The starting design is a 64-residue minibinder that lays an N-terminal loop across the target's strands and rests two helices against neighbouring loops and a helix. Its target is a TY-Chap central domain-containing protein from Burkholderiaceae.

Target sequence: MHQAIPTLLDYFKREGYVAHVDDDGDIVFKREGMNYALCFDREDPEFSKLLLPNVWCVDTPEERAFVLHAMNEINRRYKAIKIHTVDDQVWLAVEMWLVDQADWAVHLPRAVRALSHALFRFAEQMRISVEEARGANETLRLNH

Starting design: MRNIFKRKSKSEILEIFLKMYQSFEKESESSSDDDDDDDDFDSASDNFKVLKAMIDFLAEMLSQ

The predicted pose of the binder on its target:
Amino acid sequence: MHQAIPTLLDYFKREGYVAHVDDDGDIVFKREGMNYALCFDREDPEFSKLLLPNVWCVDTPEERAFVLHAMNEINRRYKAIKIHTVDDQVWLAVEMWLVDQADWAVHLPRAVRALSHALFRFAEQMRISVEEARGANETLRLNH
Amino acid sequence: MRNIFKRKSKSEILEIFLKMYQSFEKESESSSDDDDDDDDFDSASDNFKVLKAMIDFLAEMLSQ
Repeated sequence: MHQAIPTLLDYFKREGYVAHVDDDGDIVFKREGMNYALCFDREDPEFSKLLLPNVWCVDTPEERAFVLHAMNEINRRYKAIKIHTVDDQVWLAVEMWLVDQADWAVHLPRAVRALSHALFRFAEQMRISVEEARGANETLRLNH
Repeated sequence: MRNIFKRKSKSEILEIFLKMYQSFEKESESSSDDDDDDDDFDSASDNFKVLKAMIDFLAEMLSQ
């Protein structure tokens, strides 16, 4: 169990979140309907990440192409986040090297906003891409 | 513990977006309103619109 965890659990309690430490030693909490994990690395104690897992599923090869494109657009546009697949699921993370992991109490409000903003823009890009592809197919059918 | 890492289906993802939408709607109602000092109609309002459009998109996908 990381030594910063008691301080961070106090932070979550003070801010009104329900948070707990899971079997892996990570802090899990919910905000606005989403489950986050604040993950620590015993082999690299300054490294940690705020993880937002499983926000989208990839059902077909065509959807995978749209997902990869949308993820690339989000990764290039937005600071401090990364978005990637794990198998057929999409994950987002904010990763940091911090000298003191209790400093997450300073960073969490902005990091959570960054992840939710990136998720919304990813979802919007998915909608736009699918609708553009659907419109192009409809135009081709009508012109034949 | 692995619940947050379980694969999610499109319908489960839609439920998450619906909960987020309800949360935004509740905050909007309680902080409205009106806009005297409202220089911030921007990114929060944009996120609400995007979230609504995304919910409609997912619901359409699931109805097919």

Binder Ile4 and Phe5 cover a hydrophobic patch around target Pro53, while the binder's helices meet target Trp56 and Phe120. Every structure and binding outcome here is computed, not measured. Each mutant is made from the parent, the best design so far.

Problem: Is binding preserved in Arg7Asn+Phe24Tyr?

Solution: No, predicted binding is reduced. In the parent, Arg7 forms a salt bridge with target Asp88, and Phe24 leans on target Phe120. The mutant cannot be placed reliably, so contacts cannot tell us which change hurts.

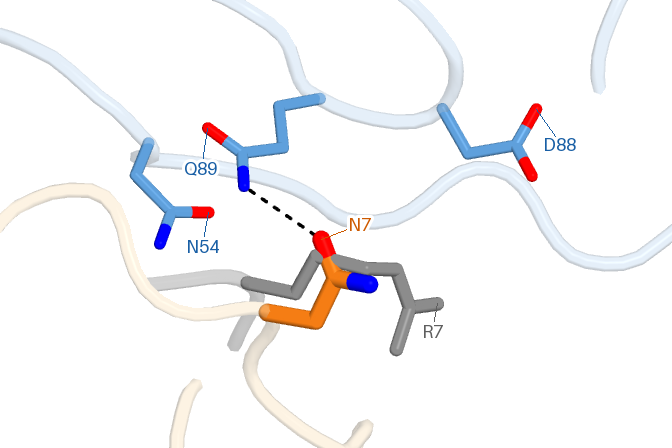
Arg7Asn beside target Asn54, Asp88 and Gln89, with the old side chain gray, the new orange and the target's residues blue. Each close-up shows one of several predicted models, with close polar atoms joined by dashes; the text counts only contacts that most of the models share.

Problem: What happens to binding in Ile16Leu+Phe24Arg?

Solution: It is predicted to stay put, and the parent stays. Leu16 meets target Met34 more fully than isoleucine does. Arg24 keeps contact with target Phe120, adding a salt bridge to target Glu32 and a hydrogen bond to target Ser116. The cost of stripping water from these polar groups may cancel the gain.

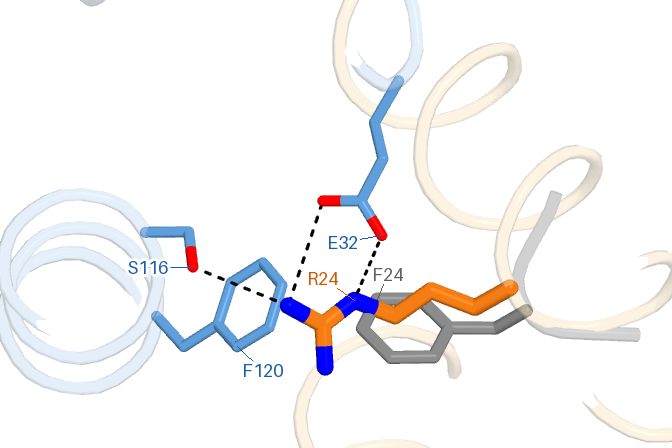
Phe24Arg with target Glu32, Ser116 and Phe120.

Problem: After Arg7Met+Val50Thr, does the binder attach better?

Solution: No, it is predicted to attach less well. Methionine cannot replace Arg7's salt bridge to target Asp88, and threonine brings a hydroxyl where Val50 touches target Phe120 and Glu124. Either could matter, but the mutant's placement is uncertain.

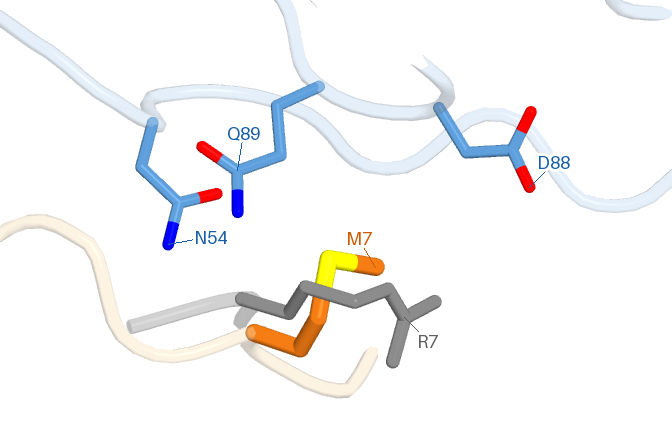
Arg7Met with target Asn54, Asp88 and Gln89.

Problem: Should we worry that Ile13Val+Lys19Glu might wreck binding?

Solution: No, predicted binding improves, and this becomes the parent. Val13 keeps target Val55 and Trp56 but gives up Cys57. Where Lys19 only grazes target Glu32 and Gly33, Glu19 forms a salt bridge with target Lys30. The charge reversal plausibly helps, though it is not tested alone.

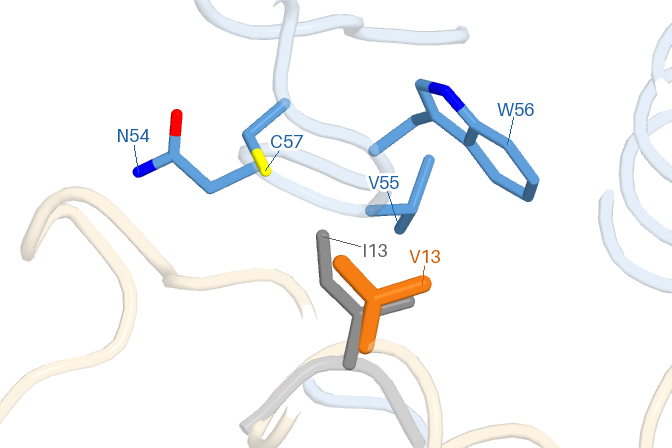
Ile13Val with target Val55, Trp56 and Cys57.

Problem: Does Ile4Val+Phe17Met make the association less stable?

Solution: Yes, the modelled association is far less stable, with no dependable arrangement. The parent's Ile4 nestles among target Val28, Asn35, Ala37 and Pro53, and its Phe17 against target Trp56, Leu119 and Ala123. Smaller side chains may underfill both sites.

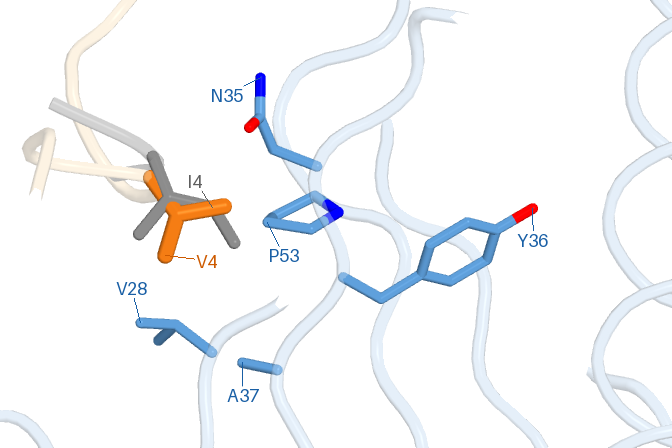
Ile4Val with target Val28, Asn35, Ala37 and Pro53.

Problem: Does Ile4Tyr+Leu51Ser strengthen or weaken the complex?

Solution: It weakens the predicted complex. The binder shifts, with Tyr4 leaving target Val28 and Asn35 and hydrogen-bonding to target Asp22 and Asp26. Tyr4 also lies on target Leu51 and Pro53, which binder Phe5 loses, suggesting the rings compete. In the binder's second helix, Ser51 gives up leucine's contact with target Phe120.

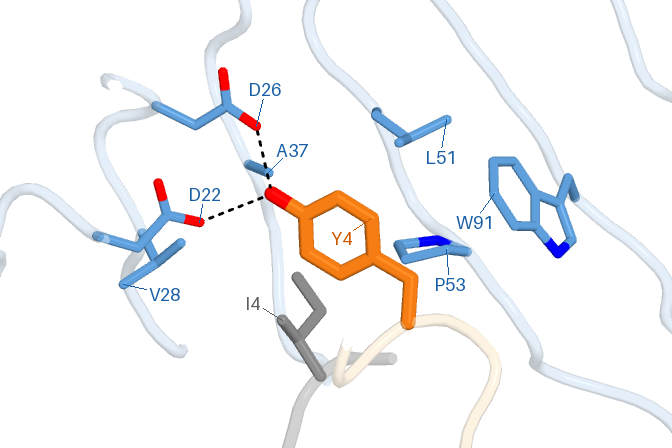
Ile4Tyr with target Asp22, Asp26, Leu51 and Pro53, the parent overlaid on the mutant's pose.

Problem: Is binding preserved in Phe5Asp+Ala53Ile+Phe57Leu?

Solution: No, computed binding is reduced. Asp5 keeps the backbone hydrogen bond to target Asn54, but loses the ring's contacts with target Leu51, Pro53 and Trp91 and brings negative charge near target Asp24. This seems the likeliest cost, since Ile53 and Leu57 both still meet target Arg127.

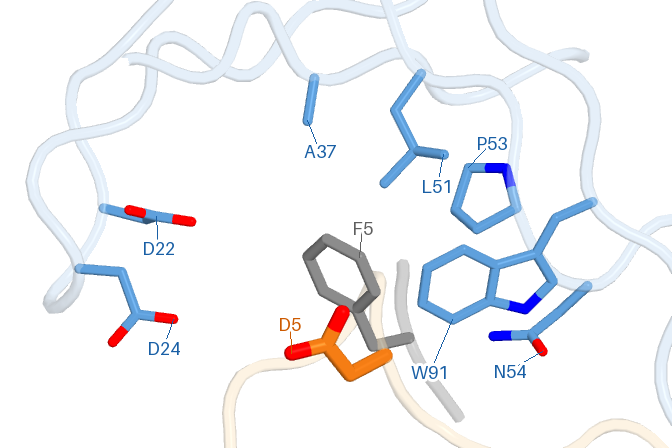
Phe5Asp with target Asp24, Leu51, Pro53 and Trp91.

Problem: What happens to binding in Met1Leu+Ile4Gln+Ile16Val?

Solution: It is predicted to fall sharply. Gln4 makes a backbone hydrogen bond to target Asn54 but none of isoleucine's packing, as one might expect of an amide on a largely hydrophobic patch. Leu1 loses methionine's contact with target His20, and Val16 remains peripheral.

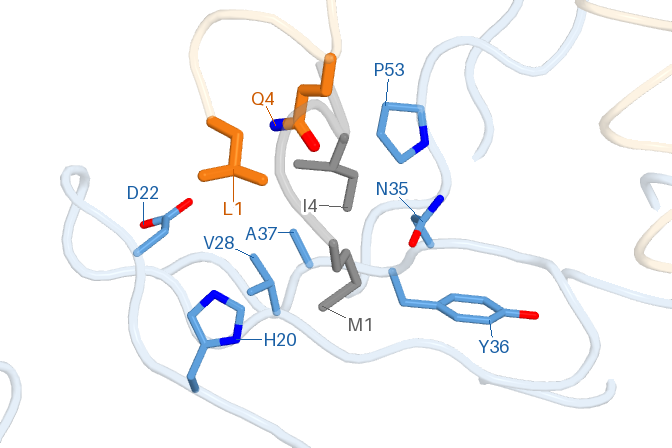
Ile4Gln and Met1Leu with target His20, Val28, Ala37 and Pro53.

Problem: Can you say whether Leu18Ile+Ser43Glu attaches better?

Solution: Yes, it is predicted to attach better, and both changes carry forward. Binder position 18, in the first helix, has no lasting target contact before or after. Glu43, in the second, merely brushes target His117, where serine has no steady partner. The contacts do not explain this gain.

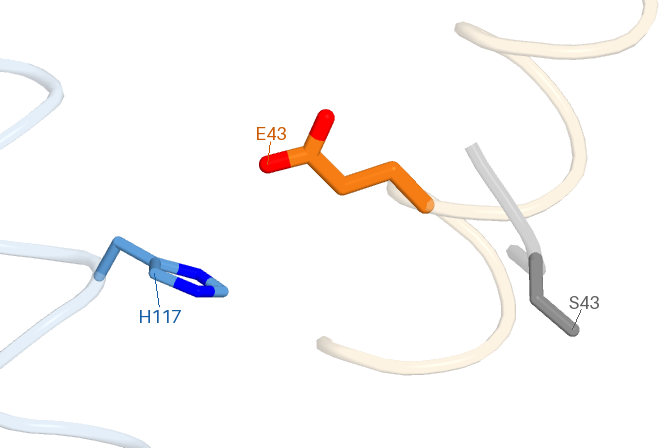
Ser43Glu with target His117.

Problem: Is Ser23Ala+Glu60Met cause for worry?

Solution: No, it seems to leave predicted binding alone, and the parent stays. Ala23 touches target Glu32 as serine does. Met60 loses the salt bridge to target Arg134, while binder Phe24 gains contact with target Glu32 and Phe120. That bridge may be worth little, or its loss may be offset.

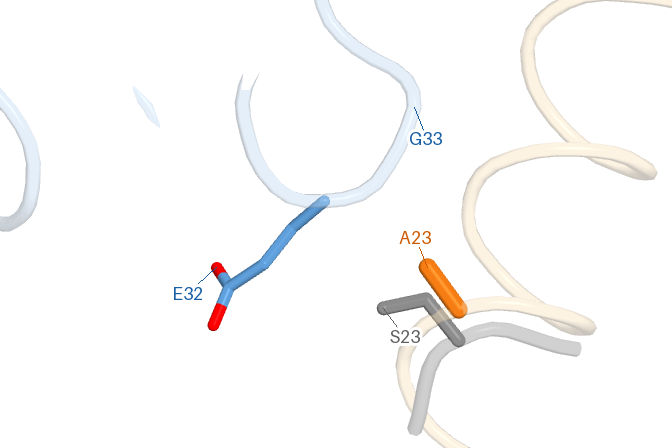
Ser23Ala with target Glu32 and Gly33.

Problem: Does Ser9Leu+Val50Gln+Met54Phe make the association less stable?

Solution: Yes, predicted stability drops greatly. The parent's Ser9 only skims target Cys57, but Val50 meets target Phe120 and Glu124, and Met54 lies among target Trp56, Ala123 and Arg127. A polar amide and a rigid ring may fit poorly there, though no trustworthy mutant structure confirms it.

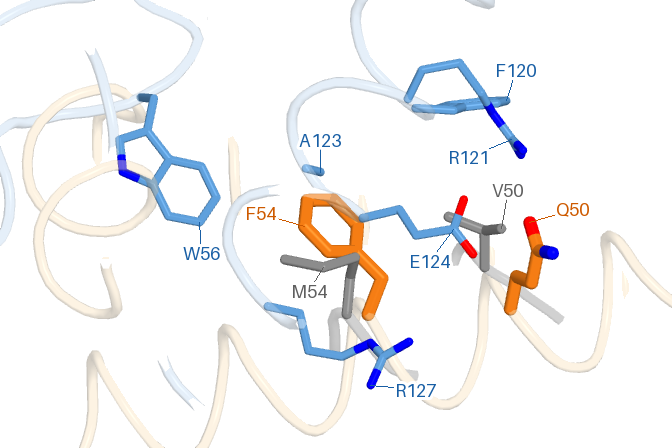
Met54Phe and Val50Gln, overlaid on the parent's pose, with target Trp56, Phe120, Ala123 and Glu124.

Problem: Does Phe57His+Leu58His strengthen or weaken the complex?

Solution: It greatly weakens the modelled complex. His57 keeps target Val130 but loses Arg127, and His58 touches target Trp56 as leucine does. Polar imidazoles probably cover this surface less favorably than hydrocarbon. Binder Lys10 also loses its salt bridge to target Asp59.

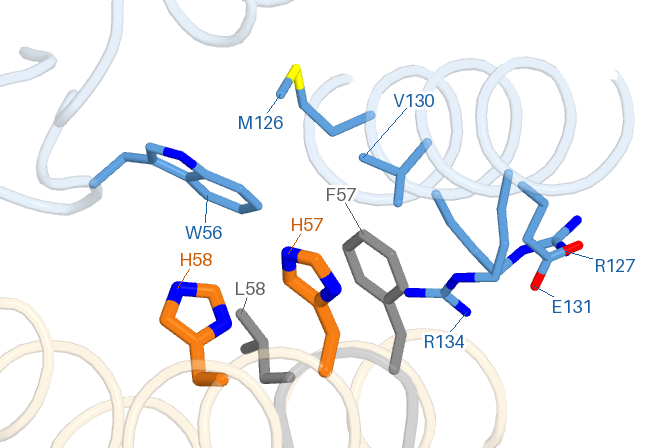
Phe57His and Leu58His with target Trp56, Arg127 and Val130.

Problem: Is binding preserved in Lys8Phe+Phe17Tyr+Glu27Phe?

Solution: No, predicted binding is much reduced, and the binder's position becomes unclear. The parent's Lys8 lies against target Asn54, Phe17 against target Trp56 and Ala123, and Glu27 near target Glu32. Burying Tyr17's hydroxyl could be costly, but so could either new phenylalanine.

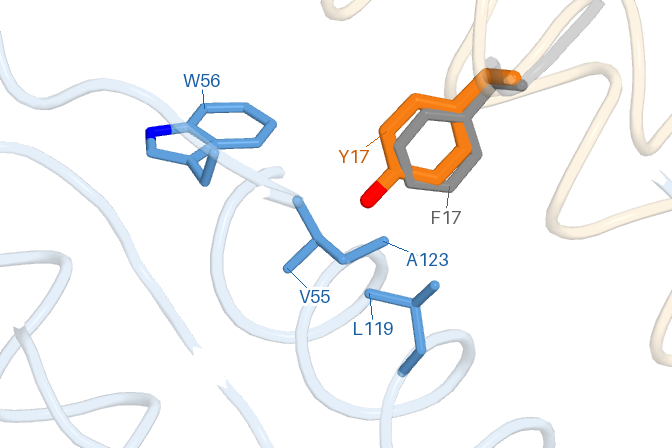
Phe17Tyr with target Trp56, Leu119 and Ala123.

Problem: What happens to binding in Phe5Lys+Lys10Trp?

Solution: It is expected to drop steeply. Lys5 loses the ring's packing against target Leu51, Pro53 and Trp91. Trp10 touches target Trp56 and Cys57 and hydrogen-bonds to Asp59, but forfeits lysine's salt bridges to target Asp59 and Glu63. Both sites appear to receive mismatched chemistry.

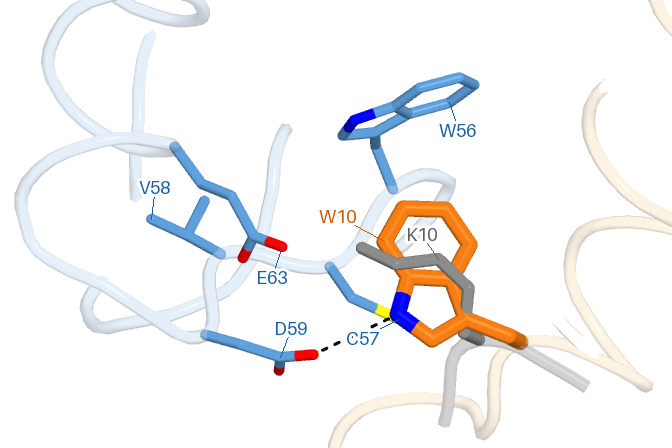
Lys10Trp with target Trp56, Cys57, Asp59 and Glu63.

Problem: After Glu27Ala+Asp40Leu+Met54Ile, does the binder attach better?

Solution: Yes, it is predicted to attach better, and it becomes the parent. Ala27 removes a negative charge near target Glu32. Ile54 keeps target Ala123 and trades target Trp56 and Arg127 for Phe120 and Glu124. Binder loop position 40 has no steady contact either way. Less repulsion and a better fit may both contribute, but no change is isolated.

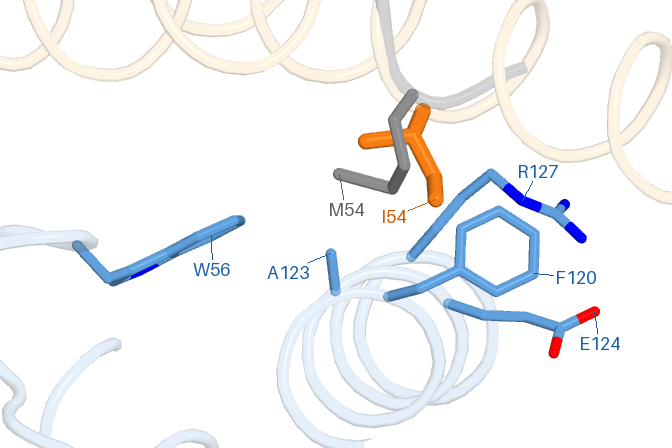
Met54Ile with target Trp56, Phe120, Ala123 and Glu124.

Problem: Should we fear for binding in Phe5Trp+Arg7Pro+Met61Glu?

Solution: No, predicted binding is about the same, and the parent stays. Trp5 keeps phenylalanine's contacts and adds target Ala37. Pro7 still touches target Gln89 but loses the salt bridge to target Asp88, suggesting that bridge is not essential. Glu61, replacing a methionine at the interface's fringe, takes over binder Glu60's pairing with target Arg134.

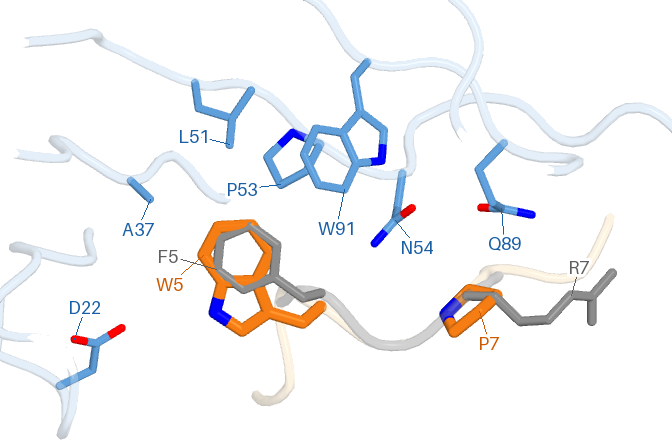
Phe5Trp and Arg7Pro with target Ala37, Pro53, Gln89 and Trp91.

The best design overall carries Ile13Val+Leu18Ile+Lys19Glu+Glu27Ala+Asp40Leu+Ser43Glu+Met54Ile. It is predicted to bind far better than the start, with a confidently modelled interface.

Final design: MRNIFKRKSKSEVLEIFIEMYQSFEKASESSSDDDDDDDLFDEASDNFKVLKAIIDFLAEMLSQ

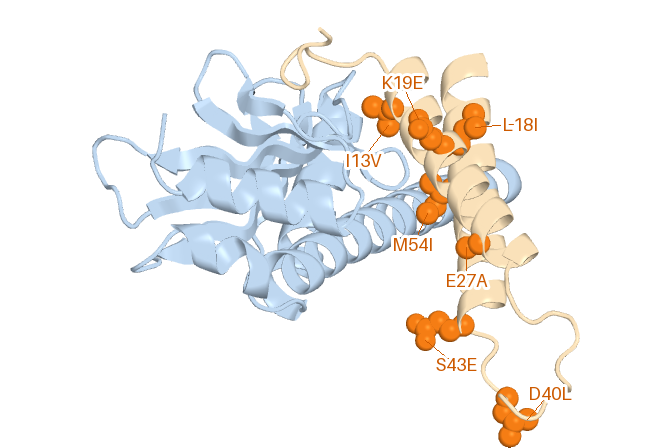
The final complex, with the target pale blue, the binder pale orange and side chains that differ from the start as orange spheres.

What, then, does this target want? In the binder's N-terminal loop, the predictions favor isoleucine at 4 and an aromatic ring at 5, with backbone hydrogen bonds to target Asn54 and Gln89. Along the binder's helices they favor hydrophobic side chains: Val13, Phe17, Phe57 and Leu58 around target Trp56, and Val50, Leu51 and Ile54 around target Phe120. They also favor matched charges, with binder Lys10 facing target Asp59 and Glu63, binder Glu19 facing target Lys30, and a small neutral residue at binder position 27.

Most of these preferences are inferred from changes made together. With that caution, the predictions argue against polar or charged groups in the hydrophobic patches, against resizing binder positions 4 and 17, and against giving up the positive charge at binder position 10.